# Substitutions in a minibinder against PqqA binding protein

The target is PqqA binding protein, with the sequence: MNDATAIHAQSRPHLPRGVRLKRDEARGRWTLLAPERIFEVDDTAAAVLGLCDGERDLAGIVAELAARYSAPPAVIEKDVVAMLADLKAKRVLET

The starting minibinder has the sequence: SKYLKKLIRDFKSIIYEILRESPDGEVDFDEFYAVVKKRYPGLSEDFIRAIFRYILEHEFGNNQ

This is the structural model for those sequences.
Amino acid sequence: MNDATAIHAQSRPHLPRGVRLKRDEARGRWTLLAPERIFEVDDTAAAVLGLCDGERDLAGIVAELAARYSAPPAVIEKDVVAMLADLKAKRVLET
Amino acid sequence: SKYLKKLIRDFKSIIYEILRESPDGEVDFDEFYAVVKKRYPGLSEDFIRAIFRYILEHEFGNNQ
């Protein structure tokens, strides 16, 4: 069964070619830029996307965020999985 | 040219208007084009698309 939004534990998420995360300093906002799409994302999404380097798997992303925010990994993992699934569904993240 | 610079400024302002009202925080070309064509009915779709792509490539965030 194919689940296009599923996030595997061993996935190494990354931004597709042509998709970039940028800080719009003039507006104080994060933007995710694709060839013919632009998204505003919040600070939490930007932090997760900054860890989506194609080298870290889900556990690595969760561990980094849990350490950074002194939060339980299980709580972080639930939020990260939901966010990555949403971004994958929007085709601004590949896993 | 002064006209092209004004168009870029105006198109960028329109992008921000659409983003501000977007429930999912997204603007794609179809949404952008619908607004721009009403305001600039003489501009071709290809021209509007070229400026949209230019703005997304060069006018947001820090330079890389």
């Amino acid at each position: 069964m194919n689940d296009a939004t599923a996030i595997h534990a061993q996935s190494r998420p990354h931004l597709p070619r042509g998709v970039r995360l940028k800080r719009d300093e003039a507006r104080g906002r994060w933007t995710l830029l694709a060839p013919e799409r632009i998204f505003e994302v919040d600070d939490t999404a930007a932090a997760v996307l900054g860890l989506c380097d194609g080298e870290r798997d889900l556990a690595g992303i969760v561990a980094e965020l849990a350490a950074r925010y002194s939060a339980p990994p299980a709580v972080i993992e639930k939020d990260v999985v939901a966010m990555l699934a949403d971004l994958k569904a929007k085709r601004v993240l590949e896993t | 040219s002064k006209y092209l610079k004004k168009l870029i400024r105006d198109f960028k302002s329109i992008i921000y208007e659409i983003l501000r009202e977007s429930p999912d925080g997204e603007v794609d070309f179809d949404e952008f084009y619908a607004v721009v064509k009403k305001r600039y009915p003489g501009l071709s779709e290809d021209f509007i698309r070229a400026i949209f792509r230019y703005i997304l490539e060069h006018e947001f965030g820090n330079n890389q």

None of these binders has been made or assayed; all structures and binding effects are computed predictions.

## G25K

The G25K variant seems, in prediction, to bind more strongly than the starting design, and is carried forward. This binder loop position keeps its backbone hydrogen bond with target Glu40, and the lysine now also rests against that residue. Their opposite charges plausibly help.

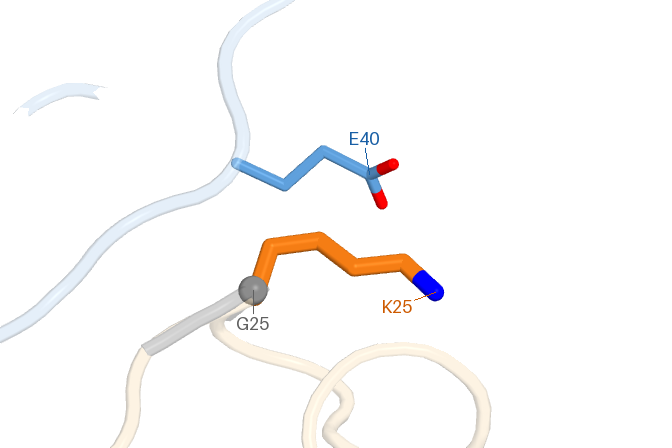
G25K beside target Glu40, with the old side chain in gray, the new in orange and target residues in blue. Here and below, any dashes link polar atoms that lie close in one sampled model; the discussion ignores those that don't recur across predictions.

## F60N

With F60N, the result is a far looser predicted binder than the best design so far. In the binder's terminal loop, Phe60 covers target Thr31, Leu33 and Ile38, whereas asparagine meets only Lys22. A small amide probably cannot replace the ring on this largely nonpolar surface.

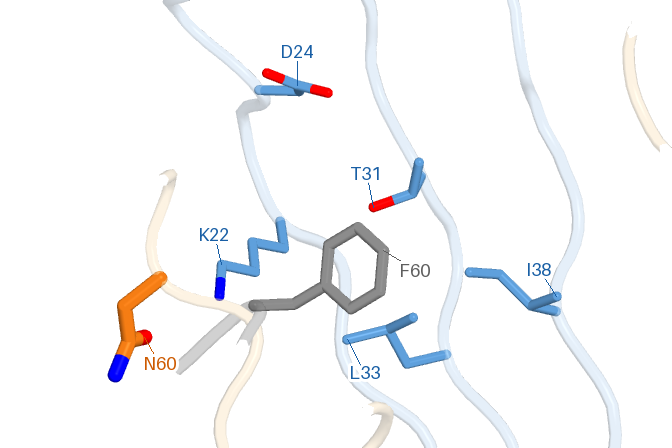
F60N with target Lys22, Asp24, Thr31, Leu33 and Ile38.

## V27Y, E57D and G61E

This variant is expected to bind far less avidly than the best design so far. Beforehand, binder Val27 lies against target Ile38, while binder Glu57 and Gly61 only graze target Arg20 and Lys22, respectively. The variant cannot be placed reliably on the target, so its contacts offer no explanation.

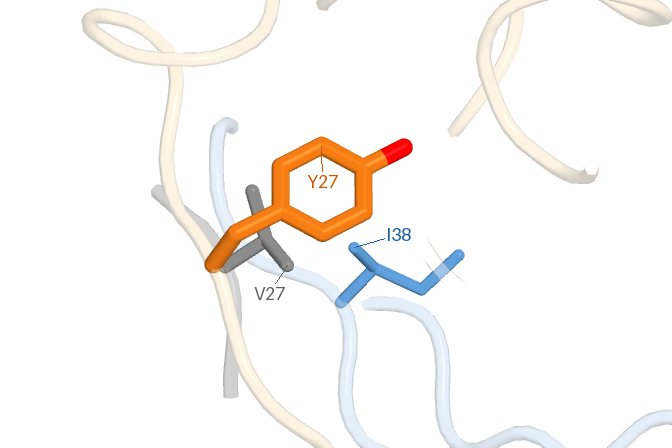
V27Y with target Ile38.

## V27A

V27A appears to strengthen predicted binding over the best design so far, and is retained alongside Lys25. Alanine preserves the binder strand's backbone hydrogen bond with target Ile38 but gives up valine's packing there. Binder Leu19 now reaches Ile38, binder Glu26 forms a salt bridge with target Arg37, and binder Arg53 meets target Pro35, although binder Phe60 leaves target Thr31. The smaller side chain may let its neighbors settle more favorably.

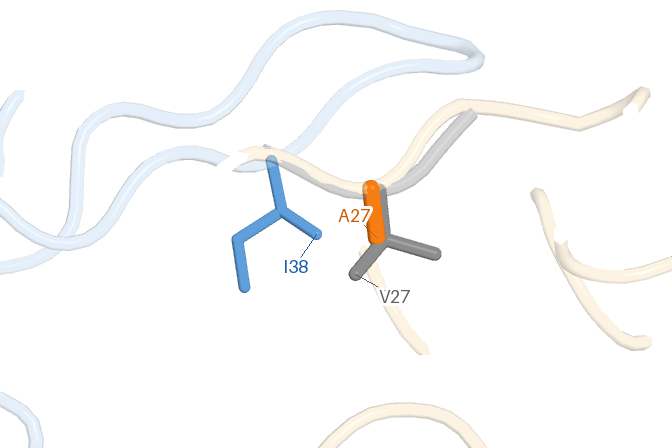
V27A with target Ile38.

## Y16F, A27V and F60L

Together, these substitutions give a much looser modelled binder than the best design so far. Removing the hydroxyl of binder Tyr16 removes its hydrogen bond to target Asp24. Valine again touches target Ile38, but leucine at 60 keeps only Leu33 of its former target partners, losing Asp24 and Ile38. Any of the three could contribute.

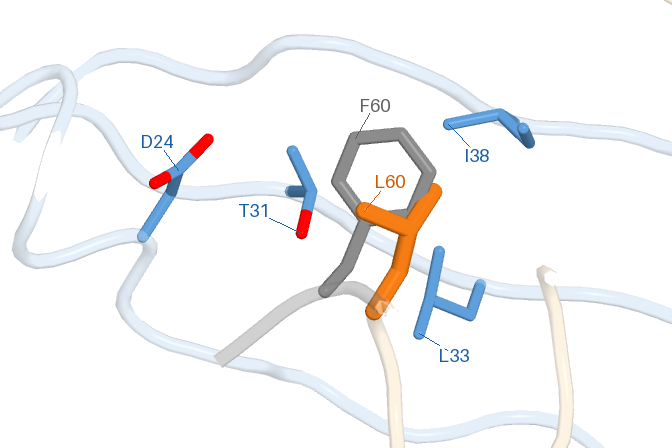
F60L with target Asp24, Thr31, Leu33 and Ile38.

## Y16F, K25I and A27L

This combination is predicted to bind much less avidly than the best design so far. Binder Phe16 still touches target Arg27 but cannot hydrogen-bond to Asp24. Isoleucine meets target Glu40 without a complementary charge, and leucine adds bulk against target Ile38. Both backbone hydrogen bonds survive, which suggests that the cost lies in the side chains.

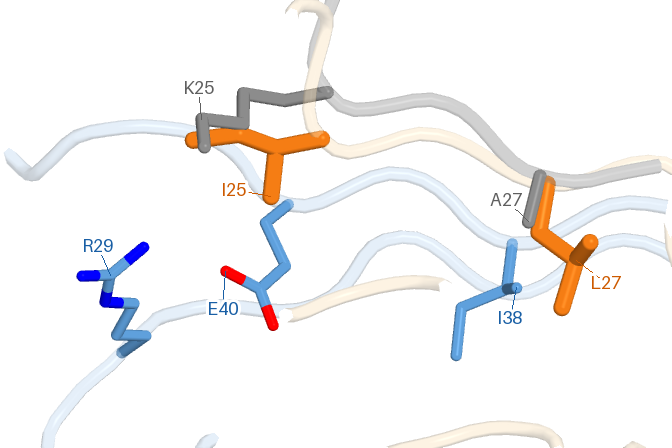
K25I and A27L with target Arg29, Ile38 and Glu40.

## L19Y

The L19Y variant seems far weaker in computed binding than the best design so far. From the binder's first helix, tyrosine contacts target Ile38 and Glu40 just as leucine does. Binder Glu57 gains a backbone hydrogen bond to target Arg20, while binder Glu26 loses its bridge to target Arg37. These changes hardly explain so large a drop, though the ring may be too bulky.

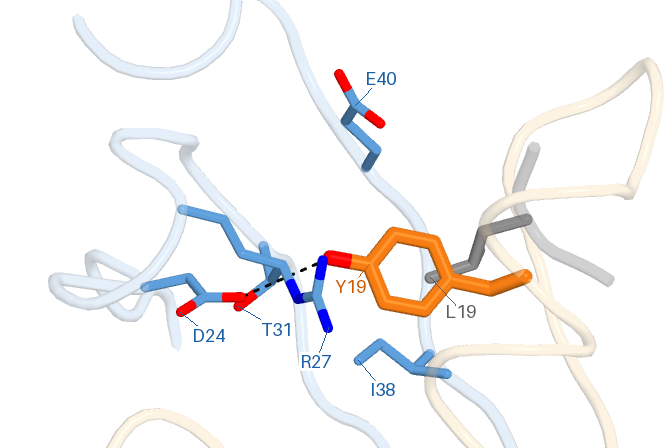
L19Y with target Asp24, Arg27, Thr31, Ile38 and Glu40.

## Y16M, L19A and E57R

Here the outcome is a far looser predicted binder than the best design so far. Methionine exchanges tyrosine's contacts with target Asp24 and Arg27 for one with Glu40, and alanine no longer reaches target Ile38. Arginine at 57 abolishes a salt bridge with target Arg20. These losses cannot be weighed separately.

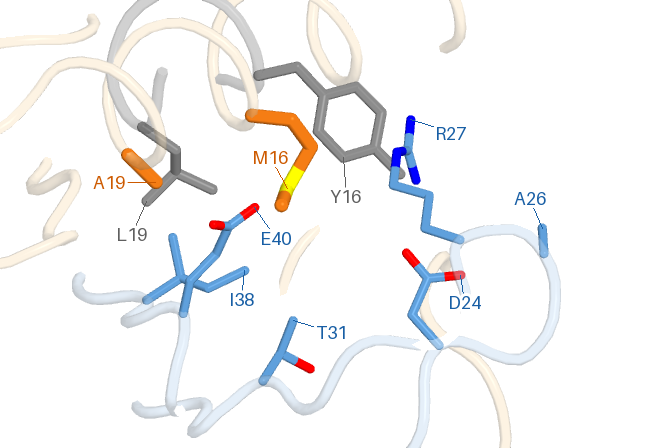
Y16M and L19A with target residues including Asp24, Arg27, Ile38 and Glu40.

## F52K, E57D and N62D

This variant is expected to bind much more weakly than the best design so far, and no dependable bound arrangement emerges. Previously, binder Phe52 lies against target Glu36, binder Glu57 pairs with target Arg20, and binder Asn62 brushes target Arg23. Losing the ring or shortening the acid could each be costly.

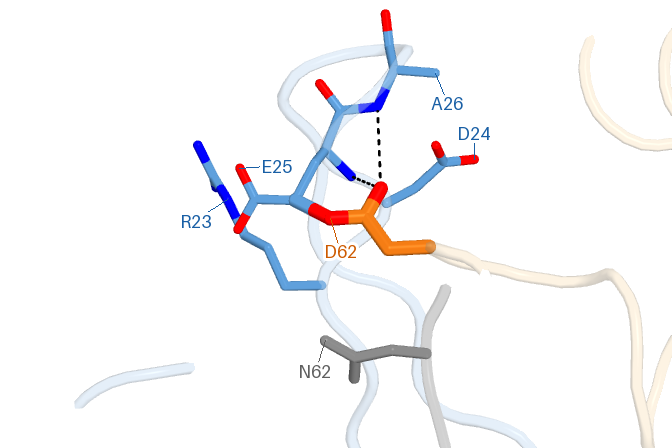
N62D with target Arg23, Asp24, Glu25 and Ala26.

## F60Q

F60Q appears to reduce predicted binding greatly relative to the best design so far. Glutamine abandons target Asp24, Leu33 and Ile38 for Lys22, and the salt bridges to target Arg20 and Arg37 disappear. Its resemblance to asparagine in outcome supports a need for a hydrophobic side chain here.

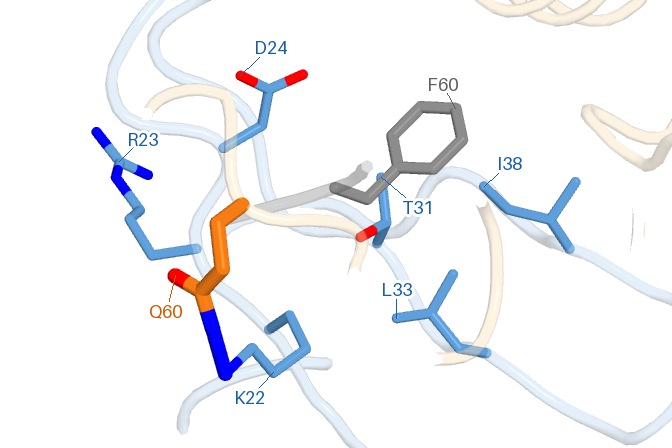
F60Q with target residues including Lys22, Asp24, Leu33 and Ile38.

## A27E

Evaluating A27E yields a looser modelled binder than the best design so far. Glutamate keeps the backbone hydrogen bond but brings a larger, charged side chain against nonpolar target Ile38. Binder Glu26 switches from target Arg37 to Lys90, and binder Arg53 leaves target Pro35. As with valine, added bulk seems unhelpful.

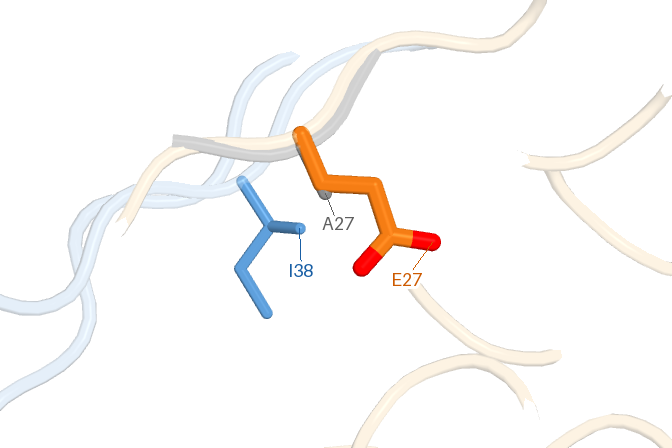
A27E with target Ile38.

## D24E, K25G and R39L

This variant is predicted to bind less avidly than the best design so far. Binder position 24, previously without a lasting contact, only skims target Lys90, and binder position 39 has no stable partner before or after. Glycine keeps the backbone bond to target Glu40 but loses lysine's packing. Because it reverses G25K, it is the likeliest cause.

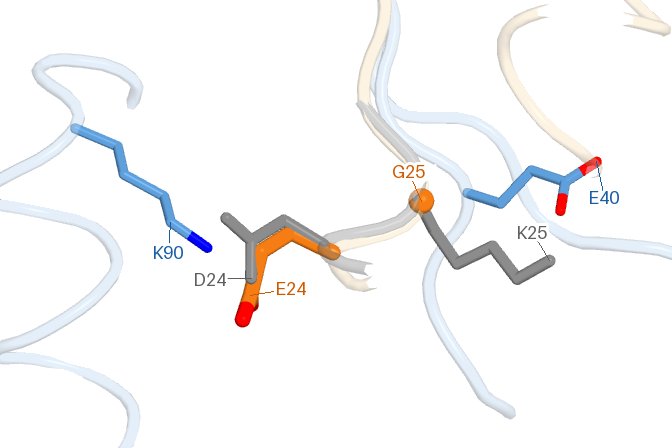
K25G and D24E with target Glu40 and Lys90.

## L19K, R49N and L56G

These substitutions seem to leave computed binding far below that of the best design so far, with no reliable placement on the target. They remove binder Leu19 from target Ile38 and Glu40, binder Arg49 from its salt bridge with target Glu36, and binder Leu56 from target Glu36, Arg37 and Ile38. Glycine may also destabilize the binder's third helix.

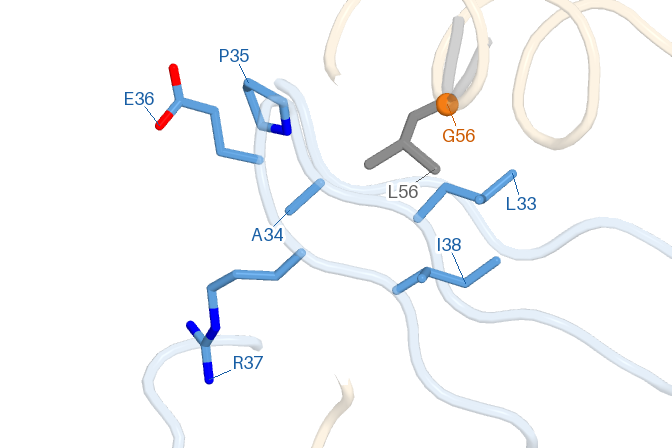
L56G, with the variant laid onto the earlier design's pose, beside target Leu33 through Ile38.

## R49Y, F52Y and F60A

The resulting design is a much looser predicted binder than the best design so far, and its bound position is uncertain. Binder Arg49 and Phe52 previously both engage target Glu36, and tyrosine cannot reproduce arginine's salt bridge. Alanine removes the ring that covers target Leu33 and Ile38, a plausible contributor given the single substitutions at 60.

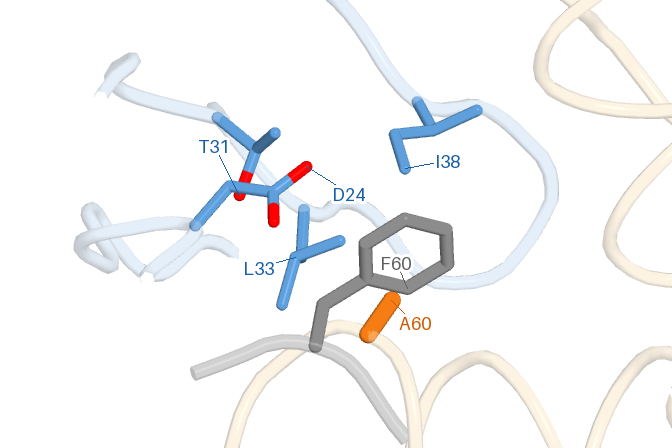
F60A with target Asp24, Thr31, Leu33 and Ile38.

## K25L

The K25L variant is expected to bind less avidly than the best design so far. Leucine retains both the backbone hydrogen bond and the packing with target Glu40. With these contacts unchanged, lysine's advantage probably comes from its positive charge.

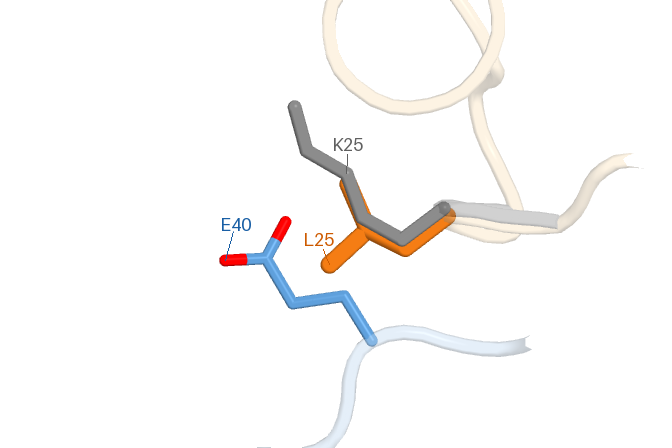
K25L with target Glu40.

## E26I

In prediction, E26I seems to bind less strongly than the best design so far. This binder strand position still rests on target Phe39 but loses its salt bridge with target Arg37. A more hydrophobic neighbor for the ring apparently does not repay that loss.

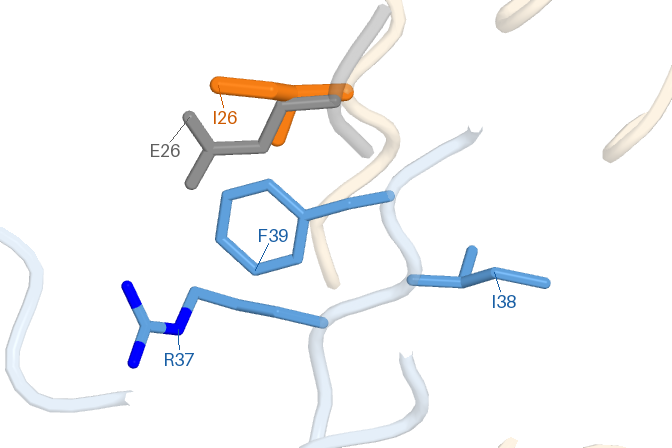
E26I with target Arg37, Ile38 and Phe39.

## R53F

R53F produces a far looser modelled binder than the best design so far. From the binder's third helix, Arg53 touches target Pro35 and forms a salt bridge with Glu36, whereas phenylalanine makes no lasting contact. Binder Leu56 also loses target Arg37 and Ile38, suggesting that the arginine helps hold this helix against the target.

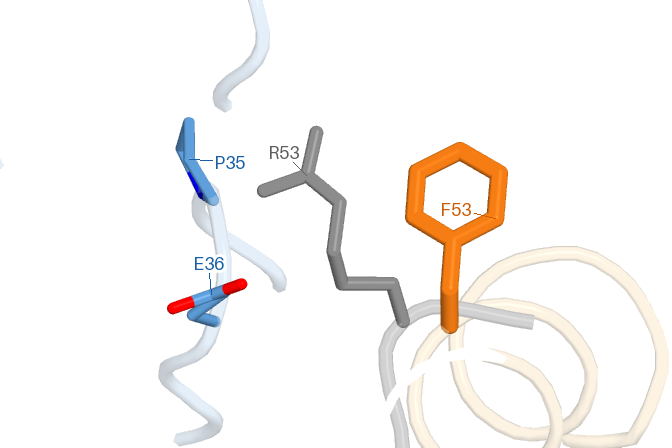
R53F with target Pro35 and Glu36.

## F29E

The F29E variant is predicted to bind far less avidly than the best design so far. This position in the binder's second helix keeps its backbone hydrogen bond and packing with target Glu36, but now sets one negative charge beside another. Binder Arg49 also loses its packing against Glu36. Repulsion and loss of the ring are both plausible causes.

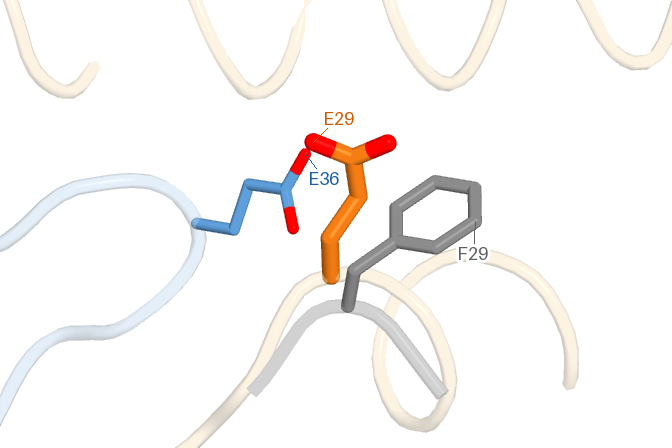
F29E with target Glu36.

## S13D, R20D and E45R

This variant appears stronger in predicted binding than the best design so far, and all three substitutions are kept. In the first helix, binder Asp13 forms a salt bridge with target Arg27, where serine has no stable contact. Replacing binder Arg20 removes a like charge near target Arg27 and adds a bridge to target Arg29, although the aspartate lies near target Glu40.

Binder Lys12 also gains a bridge to target Asp24, while the bridge to target Arg37 is lost. Binder position 45 has no lasting contact in either form. Better charge matching is a reasonable explanation, but no substitution is isolated.

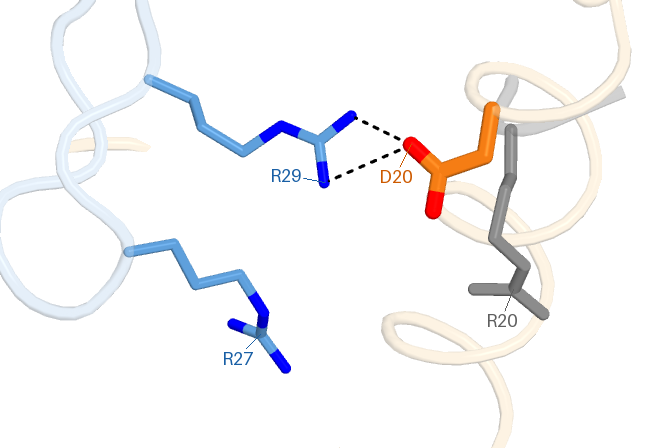
R20D with target Arg27 and Arg29.

## The final design and the target's preferences

The best design overall carries S13D, R20D, G25K, V27A and E45R. It is predicted to bind far better than the starting design, with a confidently modelled interface.

Its sequence is: SKYLKKLIRDFKDIIYEILDESPDKEADFDEFYAVVKKRYPGLSRDFIRAIFRYILEHEFGNNQ

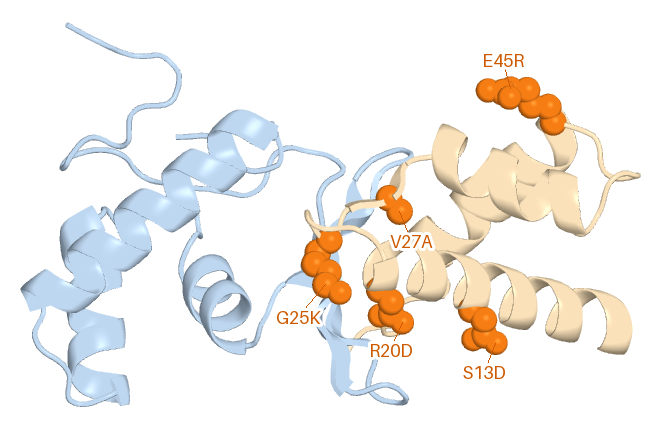
The final complex, with the target in pale blue, the binder in pale orange and side chains that differ from the start as orange spheres.

The predictions favor a binder whose backbone at positions 25, 27 and 29 hydrogen-bonds to target Glu40, Ile38 and Glu36, respectively. Along this stretch they prefer a positive lysine at 25, glutamate at 26, a small alanine at 27 and phenylalanine at 29. Binder Leu19, Leu56 and Phe60 cover the nonpolar surface around target Ile38, while binder Arg49, Phe52 and Arg53 surround target Glu36.

On the evidence of combined substitutions only, the predictions also favor binder Tyr16 for its hydrogen bond to target Asp24, and acids at 13, 20 and 57 facing target Arg27, Arg29 and Arg20. They disfavor polar amides at 60, extra bulk at 19 or 27, an acid at 29, and hydrophobic replacements for the charges at 25, 26 and 53.